# Shaping a nanobody against a bacterial FeS-binding protein

An aspartate on a helix, flanked by other acidic residues, marks this site on a bacterial FeS-binding protein. Beside it lie a nonpolar patch formed by the helix and neighboring strands, and a proline leading into a loop. The binder is a 118-residue nanobody, numbered sequentially along its chain, not by an antibody scheme.

Target sequence: MSNVRIHLTFPDIESRKPVIYEMGKTYNVITNIRRADMTEKTGWMDLEISGSDVDIDKAIDYLKNKKIMVSPIEGDVIE

Starting nanobody: QVQLVESGGGLVQAGGSLRLSCAASRSDIIFFTMGWYRQAPGKQRELVADISLTGKINYADSVKGRFTIARDNAKNTAYLQMNSLKPEDTAVYYCNAKRLSNPDNQLWGQGTQVTVSS

Here is the predicted structure of the unmutated complex.
């Protein structure tokens, strides 16, 4: 079981549909919303995704296909 | 499409150190398993090290304890710290990016020469 933390930016109100729920339902991953701030026009969240590396890869691809901006957490160095 | 550019190669004496960098553009490396491969003249390209999007690392037996792979996702760069270099480490080193969900579609840099003199 691995995990990754990512920053999500939602460019419009349509992208705020329950995409995190649908992703967790579709792929074998566990999600944890660590921080979020949503306005009427935009929003962002820091999301932790846990699962196998392959399942996490698929889940992130799902987010990209939903036109959600996926970014690394600032200062995140892995070694 | 993603572009990978290696740097940091050069000539170094045996026992010395080099740090290779692989800068990516047009996509964030957070989506990829990043790796370093090397190829000496007349030999097959071989895996040196890779690091998955979640930080899982593999090393070739020949470099364990001497080389360290790392990734800095915010700087969109992967690194290979090479210590205790030996003449047999002489090769062209290539940066590689691949998706675990689509491993047959791999991306490669142009390569950087590392030469270790005795």
């Amino acid at each position: 079981m691995s995990n990754v933390r990512i920053h999500l930016t939602f460019p419009d109100i349509e992208s705020r549909k329950p995409v995190i729920y649908e992703m967790g339902k579709t792929y074998n991953v566990i999600t944890n919303i660590r921080r979020a701030d949503m306005t009427e026009k935009t929003g962002w969240m820091d999301l932790e995704i846990s699962g196998s590396d392959v399942d996490i890869d698929k889940a992130i691809d799902y987010l990209k296909n939903k036109k959600i901006m996926v970014s690394p957490i600032e200062g995140d160095v892995i070694e | 499409q993603v572009q990978l550019v290696e740097s940091g190669g050069g000539l170094v004496q045996a026992g010395g150190s080099l740090r290779l960098s692989c800068a990516a553009s047009r996509s964030d490396i957070i989506f990829f398993t990043m790796g370093w491969y090397r190829q000496a003249p007349g030999k097959q390209r071989e895996l040196v090290a890779d690091i998955s999007l979640t930080g899982k690392i593999n090393y070739a037996d020949s470099v364990k304890g001497r080389f360290t792979i790392a990734r800095d996702n915010a700087k969109n760069t992967a690194y290979l710290q090479m210590n205790s270099l030996k003449p047999e480490d002489t090769a062209v080193y290539y940066c590689n990016a691949k998706r675990l969900s689509n491993p047959d579609n791999q991306l490669w840099g142009q390569g950087t020469q590392v030469t270790v003199s005795s």

All structures here are predicted, and each verdict on binding comes from scoring their interfaces, not from measurement.

Initially, the nanobody's CDR1 covers the target's Ile60, Lys64 and the stretch from Val70 to Pro72. In CDR2, Ser52 and Thr54 hydrogen-bond to target Asp53. CDR3 reaches the helix at Asp57, the aspartate above, while the framework meets the target's C-terminal tail. Every replacement is in the nanobody and is judged against the running best, at first this starting design.

## The acidic helix and its CDR partners

Trial 1 combines Arg99Gly and Ser101Val in CDR3, and the predicted effect is negative. In the starting design, Arg99 forms salt bridges with target Asp57 and Asp61, and Ser101 hydrogen-bonds to Asp57. Neither new side chain can do this, which may be why the variant finds no reliable placement.

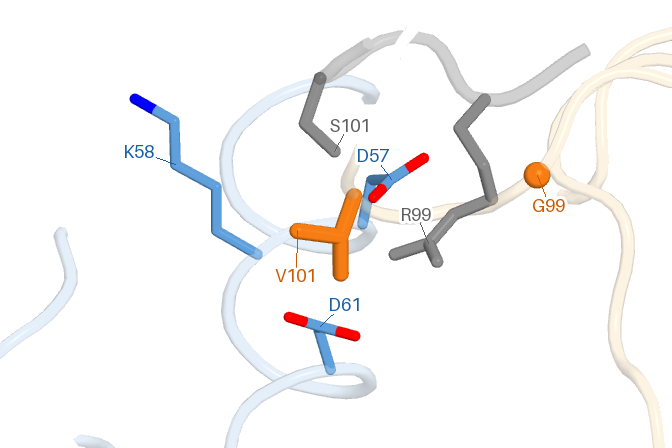
Arg99Gly and Ser101Val laid onto the earlier pose near target Asp57, Lys58 and Asp61, with old side chains gray, new ones orange and target residues blue. Throughout, dashed lines are the polar contacts of just the one model drawn; the discussion ignores those that don't recur across predictions.

Trial 2 makes Ile30Leu and Phe32Arg in CDR1, Ser52His in CDR2 and Leu100Tyr in CDR3, and it outperforms the start in silico. Arg32 gains a salt bridge to target Asp57 where phenylalanine had no steady partner. His52 rests against Asp53 and hydrogen-bonds to Asp57. Tyr100 leaves the leucine's place by Asp53 and Val54 to reach Ile60 and Lys64, which the binder's Phe31 gives up. Leu30 keeps the contact with Ser71 and Pro72, and the binder's Leu53 now meets target Val4.

Hydrogen-bond donors plausibly suit this acidic surface, but no one replacement can take the credit. The whole set becomes the running best.

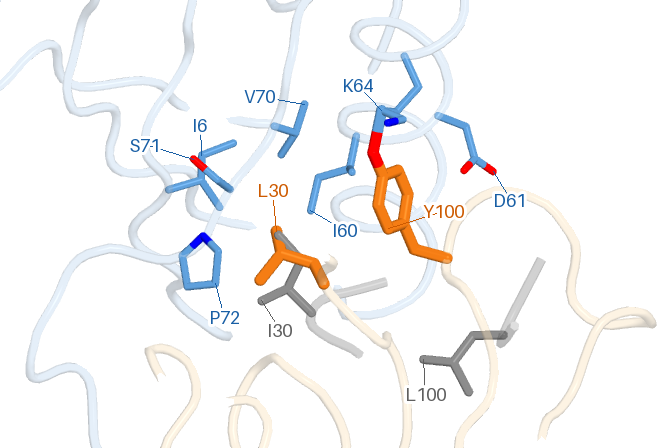
Ile30Leu and Leu100Tyr with target Ile60, Lys64, Val70 and Pro72.

## CDR1 beside the proline

Trial 3 pairs Leu30Tyr with Lys56Phe in CDR2, and is far inferior by the score. Leu30 ordinarily lies against target Ser71 and Pro72, and Lys56 against Asp53, but the variant has no dependable pose. Tyrosine may be too bulky, or phenylalanine a poor neighbor for a carboxylate.

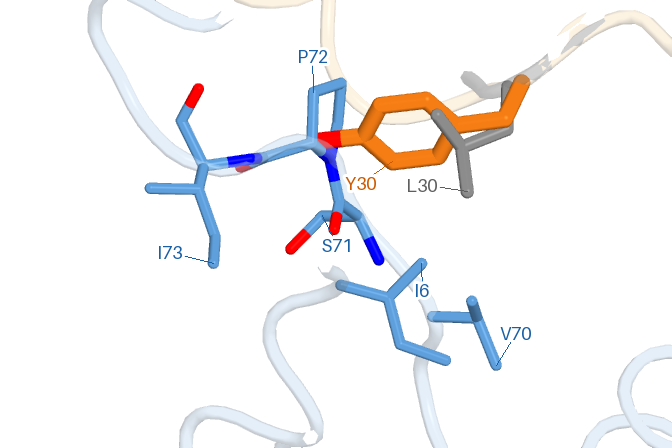
Leu30Tyr laid onto the earlier pose near target Val70, Ser71 and Pro72.

In trial 4, Asp28Leu alone is expected to hurt badly. Asp28 only grazes target Val70, Ser71 and Pro72, yet with leucine the complex is no longer predicted with confidence. Such light contacts do not explain the loss; the aspartate might help shape CDR1.

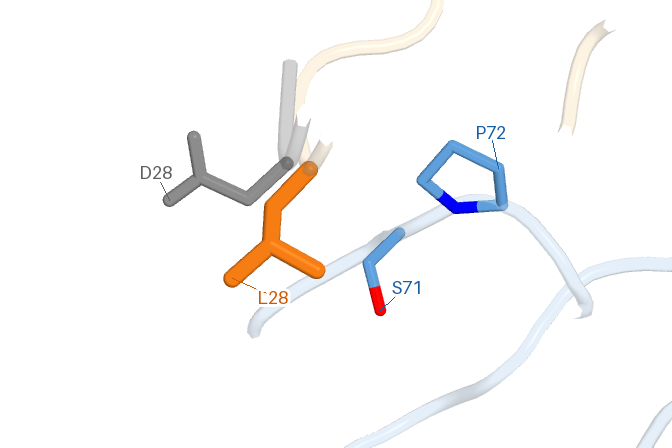
Asp28Leu laid onto the earlier pose beside target Ser71 and Pro72.

## CDR2 and the N-terminal strand

Trial 5 introduces Leu53Trp and Gly55Lys, with a strongly negative predicted effect. In the running best, Leu53 sits against target Val4 and Gly55 brushes Ile78. Both replacements add bulk and the pose becomes uncertain, so crowding is plausible, as is strain from losing a flexible glycine.

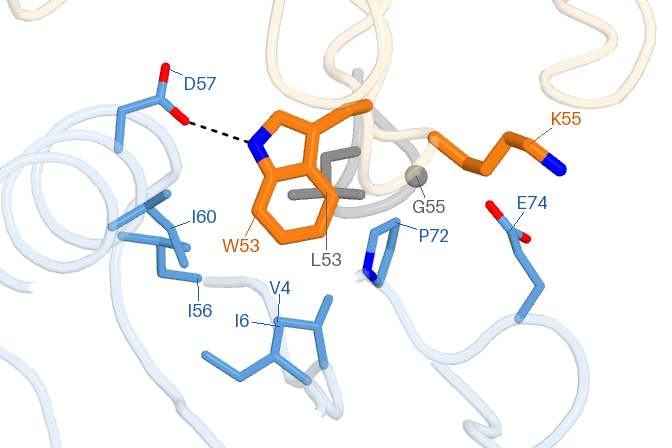
Leu53Trp and Gly55Lys with target Val4, Ile6, Ile56 and Ile60.

Thr54Ile, in trial 6, underperforms by a wide margin in silico. The threonine nestles among target Ser2, Asp53 and Ile56 and hydrogen-bonds to Asp53. Isoleucine is also branched, but it is larger and has no hydroxyl, and no convincing pose emerges. This suggests a need for a small polar group beside the carboxylate.

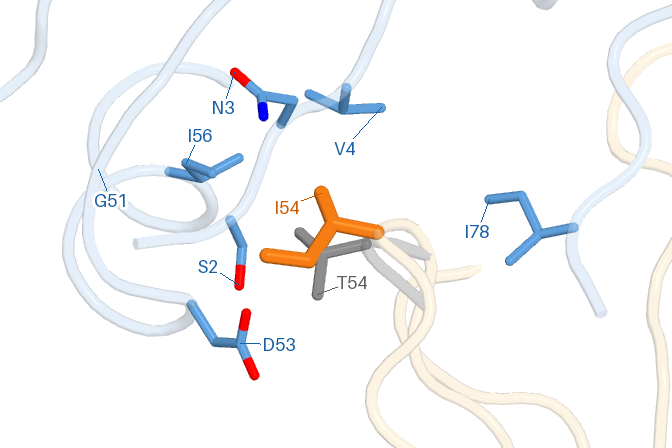
Thr54Ile laid onto the earlier pose among target Ser2, Val4, Asp53 and Ile56.

Trial 7 tests Leu53Val, which is inferior by the score. Valine still reaches target Val4, but the nanobody shifts. Its Phe31 gains Ile6, Ile60 and Val70, while Arg32 loses its salt bridge to Asp57, Thr54 its packing against Asp53, and Tyr100 its contact with Ile60. Leucine's extra length seems to hold the other contacts in register.

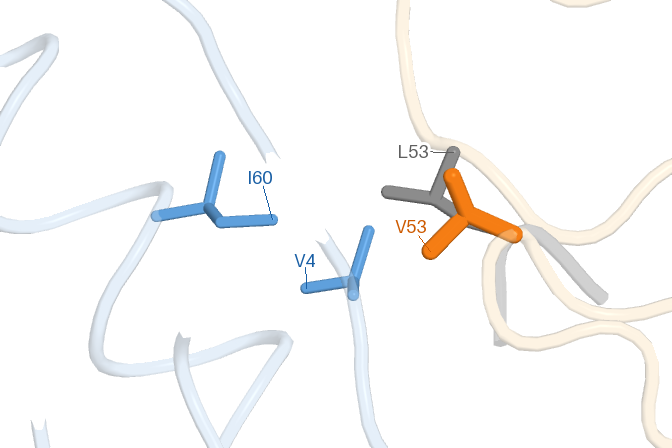
Leu53Val with target Val4 and Ile60.

## The helix face and the CDR2 flank

For trial 8, Ile57Asn in CDR2 joins Tyr100Phe, and the predicted effect is sharply negative. The binder's Ile57 only skims target Glu79, whereas Tyr100 covers Ile60 and Lys64 and hydrogen-bonds to the latter. The variant cannot be placed reliably. The missing hydroxyl is a reasonable suspect, though the asparagine could also be responsible.

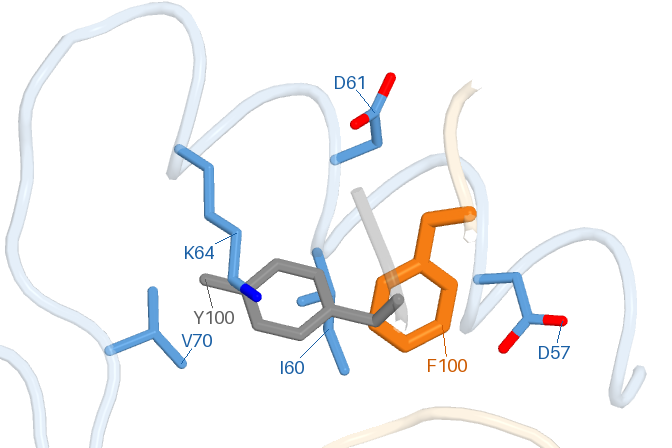
Tyr100Phe with target Asp57, Ile60, Asp61 and Lys64.

Trial 9 brings Ile57Ala and Arg99Leu, a pair that is expected to help. Alanine gives up the faint contact with target Glu79. Position 99 has no steady partner before or after, since the arginine's original salt bridges are already gone.

Elsewhere, the binder's Leu30 gains target Ile60, His52 settles against Asp57 and Thr54 gains Val4. Arg32 loses its salt bridge but stays against Asp57, and framework Asn73 releases Asp76. The benefit therefore looks indirect, and both replacements enter the running best.

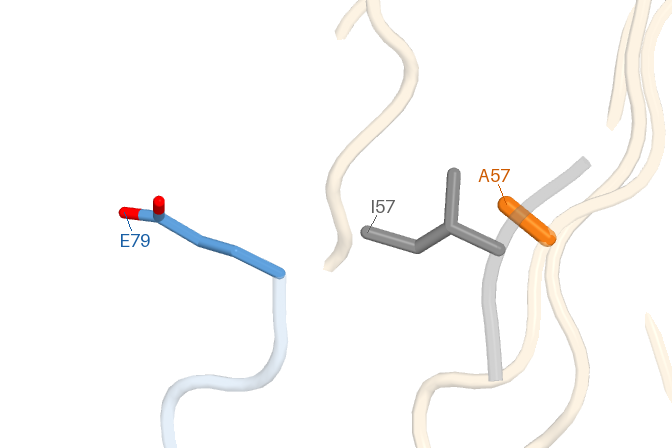
Ile57Ala beside target Glu79.

Trial 10 restores the original residue with Tyr100Leu and comes out far inferior by the score. By now the tyrosine lies along target Asp57, Ile60, Asp61 and Lys64, hydrogen-bonding to Asp57. Leucine retains only a backbone hydrogen bond to Asp57. The binder's Leu30 also loses Ile60 and Val70, and Arg32 loses Asp57, so the broad ring appears to steady CDR1 as well as cover the helix.

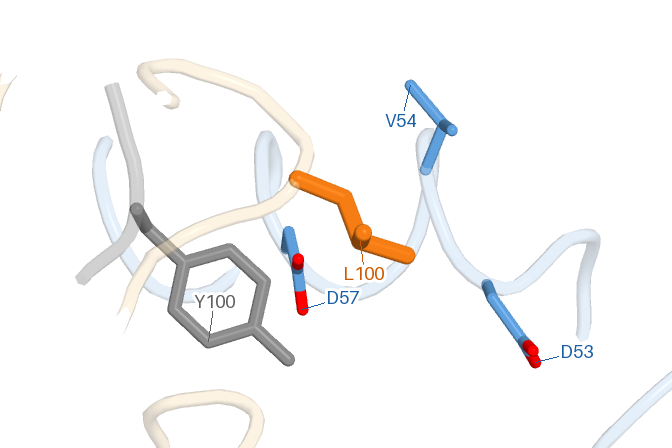
Tyr100Leu near target Asp53, Val54 and Asp57, with the old binder laid onto the new pose.

## CDR2 over the aspartates

With Ile51Lys and His52Arg, trial 11 is expected to hurt considerably. Position 51 has no steady target contact in either form. Arg52 replaces histidine's hydrogen bond to target Asp57 with salt bridges to Asp53 and Asp57, but Thr54 loses its packing against Asp53 and Tyr100 its hydrogen bond to Asp57. The long arginine may displace its neighbors, or the lysine may disturb the nanobody's fold. Either way, extra salt bridges do not guarantee a better score.

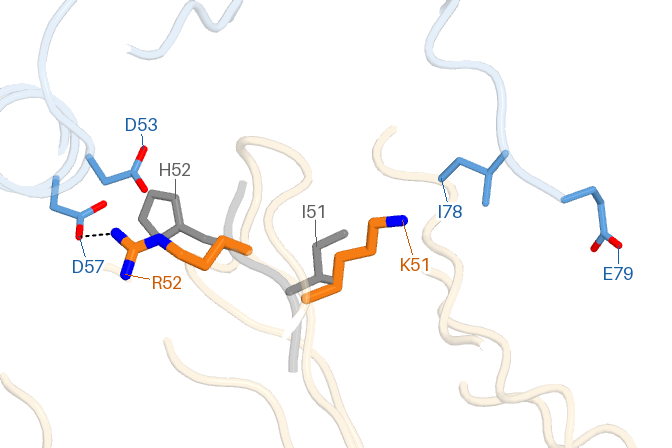
His52Arg and Ile51Lys with target Asp53, Asp57, Ile78 and Glu79.

Trial 12 makes Lys56His, and the predicted effect is positive. The lysine has only a glancing contact with target Asp53, whereas histidine rests firmly against it. A compact polar ring probably fits this edge better than a long, mobile chain. His56 is carried into the running best.

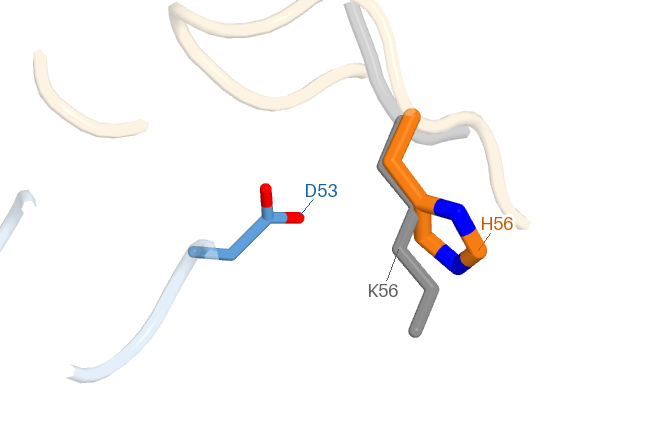
Lys56His beside target Asp53.

## CDR1 between loop and helix

Trial 13 combines Ser27Thr and Arg32Phe, and underperforms heavily in silico. Ser27 lies at the fringe, by target Pro72 and Glu74, while Arg32 leans on Asp57. The variant has no trustworthy pose. Removing positive charge beside the acidic helix could be the cause, but so could adding a branched residue to the loop.

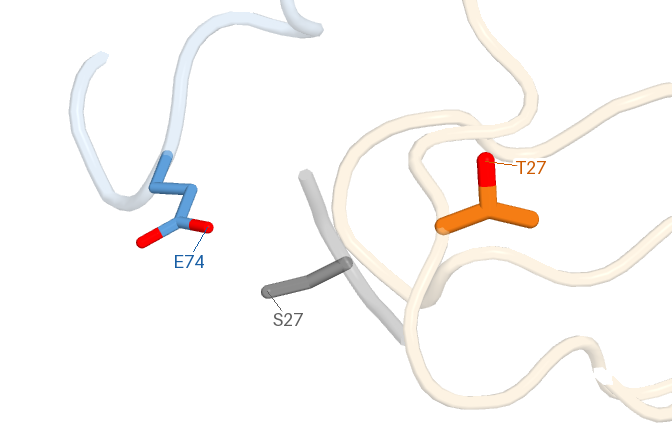
Ser27Thr laid onto the earlier pose near target Glu74.

In trial 14, Ser27Val with Leu30Val has a large negative predicted effect. Ser27 has little contact to lose, but Leu30 now fills the patch formed by target Ile6, Ile60, Val70, Ser71 and Pro72. Valine may be too short to span it, although the uncertain pose leaves this unconfirmed.

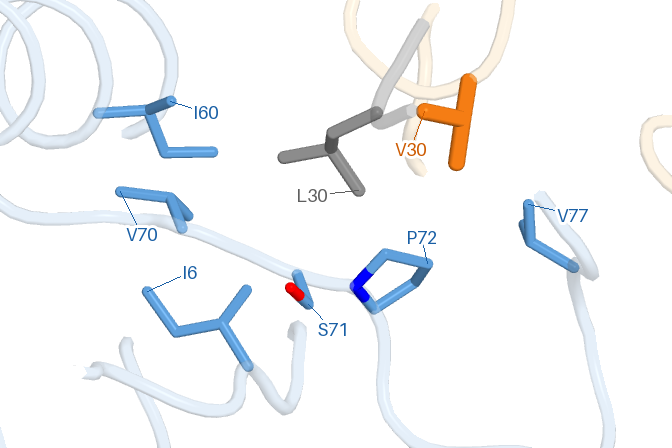
Leu30Val with target Ile6, Ile60, Val70 and Pro72.

## Along the helix and across the nonpolar patch

Trial 15 pairs His56Leu with Tyr100Asp and is expected to hurt. Leu56 keeps histidine's contact with target Asp53, but Asp100 trades the tyrosine's broad coverage for a faint touch on Asp61. The binder's Leu30 loses Ile6 and Ile60, and Thr54 loses Val4.

In return, Arg32 forms salt bridges with Asp57 and Asp61, and Leu53 gains Ile60. These may explain why the setback is smaller than with leucine at position 100, even though aspartate seems ill suited to an acidic helix.

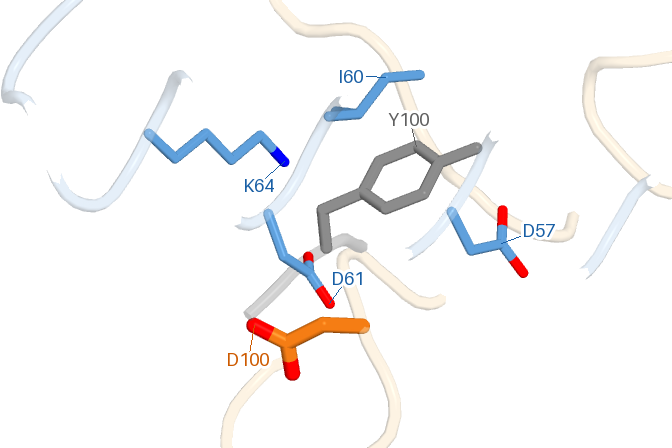
Tyr100Asp with target Asp57, Ile60, Asp61 and Lys64.

Arg32Phe and His56Lys, in trial 16, together underperform greatly in silico. Phe32 extends beyond the arginine's contact with target Asp57 to Ile60, Asp61 and Lys64, and Leu99 gains a backbone hydrogen bond to Lys64. However, Tyr100 loses its hydrogen bond to Asp57, and Leu30 loses Ile6 and Ile60, suggesting that the new ring competes for their space. Lys56 again only brushes Asp53, and undoing the earlier gain there probably contributes.

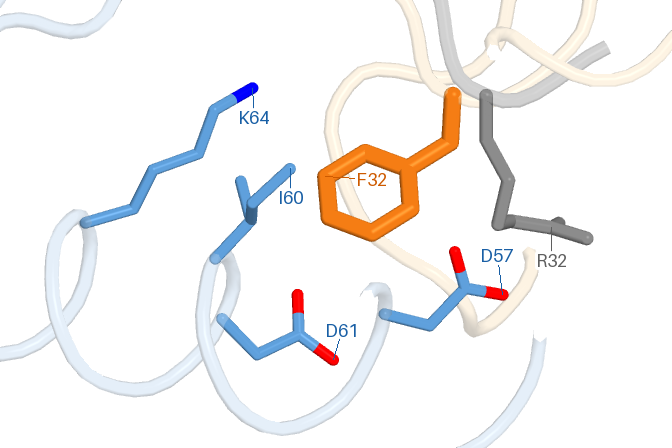
Arg32Phe with target Asp57, Ile60, Asp61 and Lys64.

Trial 17 makes Ile29Leu and Leu30Asn, and the result is much inferior by the score. Ile29 only grazes target Pro72, while Leu30 spans the nonpolar patch. No reliable pose is found. Asparagine's polar amide is likely a poor match for that surface, though the neighboring replacement may also alter the loop.

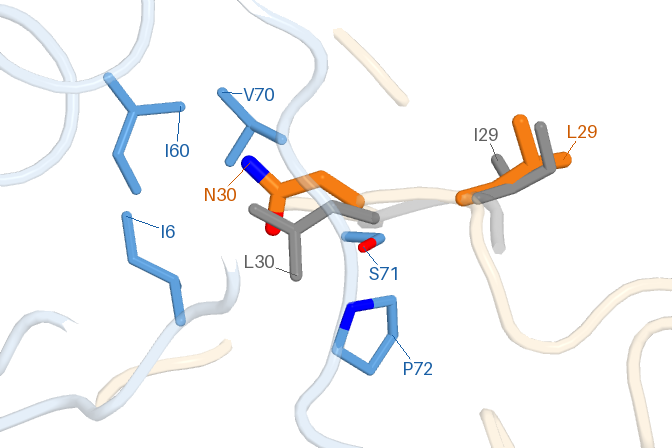
Leu30Asn and Ile29Leu laid onto the earlier pose near target Ile6, Ile60, Val70 and Pro72.

## The whole interface

The overall best is the design from trial 12, carrying Ile30Leu, Phe32Arg, Ser52His, Lys56His, Ile57Ala, Arg99Leu and Leu100Tyr. It is far superior to the start by the score, and its interface is predicted with confidence.

Final nanobody: QVQLVESGGGLVQAGGSLRLSCAASRSDILFRTMGWYRQAPGKQRELVADIHLTGHANYADSVKGRFTIARDNAKNTAYLQMNSLKPEDTAVYYCNAKLYSNPDNQLWGQGTQVTVSS

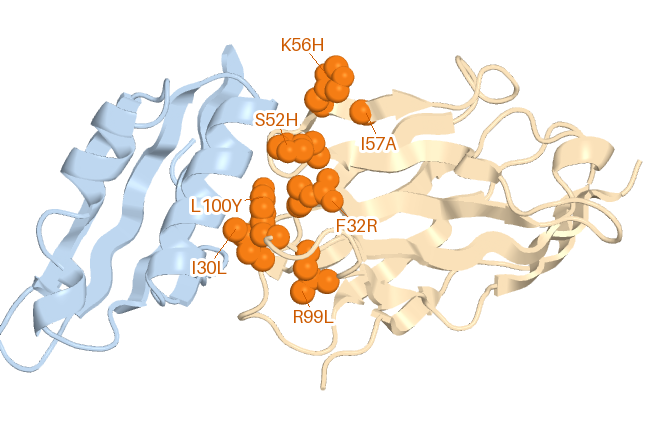
The whole final complex, with the target pale blue, the binder pale orange and side chains that differ from the start as orange spheres.

On the target's nonpolar surface, the predictions favor medium-sized aliphatic side chains: the binder's Leu30 against Ile6, Ile60, Val70 and Pro72, and its Leu53 against Val4. Smaller or bulkier residues at either position accompany worse scores, though only Leu53Val is tested alone.

Along the helix, they favor side chains that both pack and offer hydrogen bonds. The binder's Tyr100 covers the stretch from Asp57 to Lys64, His52 and Arg32 meet Asp57, and Thr54 and His56 meet Asp53. The support is most direct for Tyr100, Thr54 and His56, each isolated by a single replacement.

The predictions argue against isoleucine at binder position 54, a smaller residue at 100, and leucine in place of the lightly contacting Asp28. They also warn against gaining salt bridges or aromatic contacts at the cost of the packing around Leu30 and Thr54, or of Tyr100's hydrogen bond to target Asp57.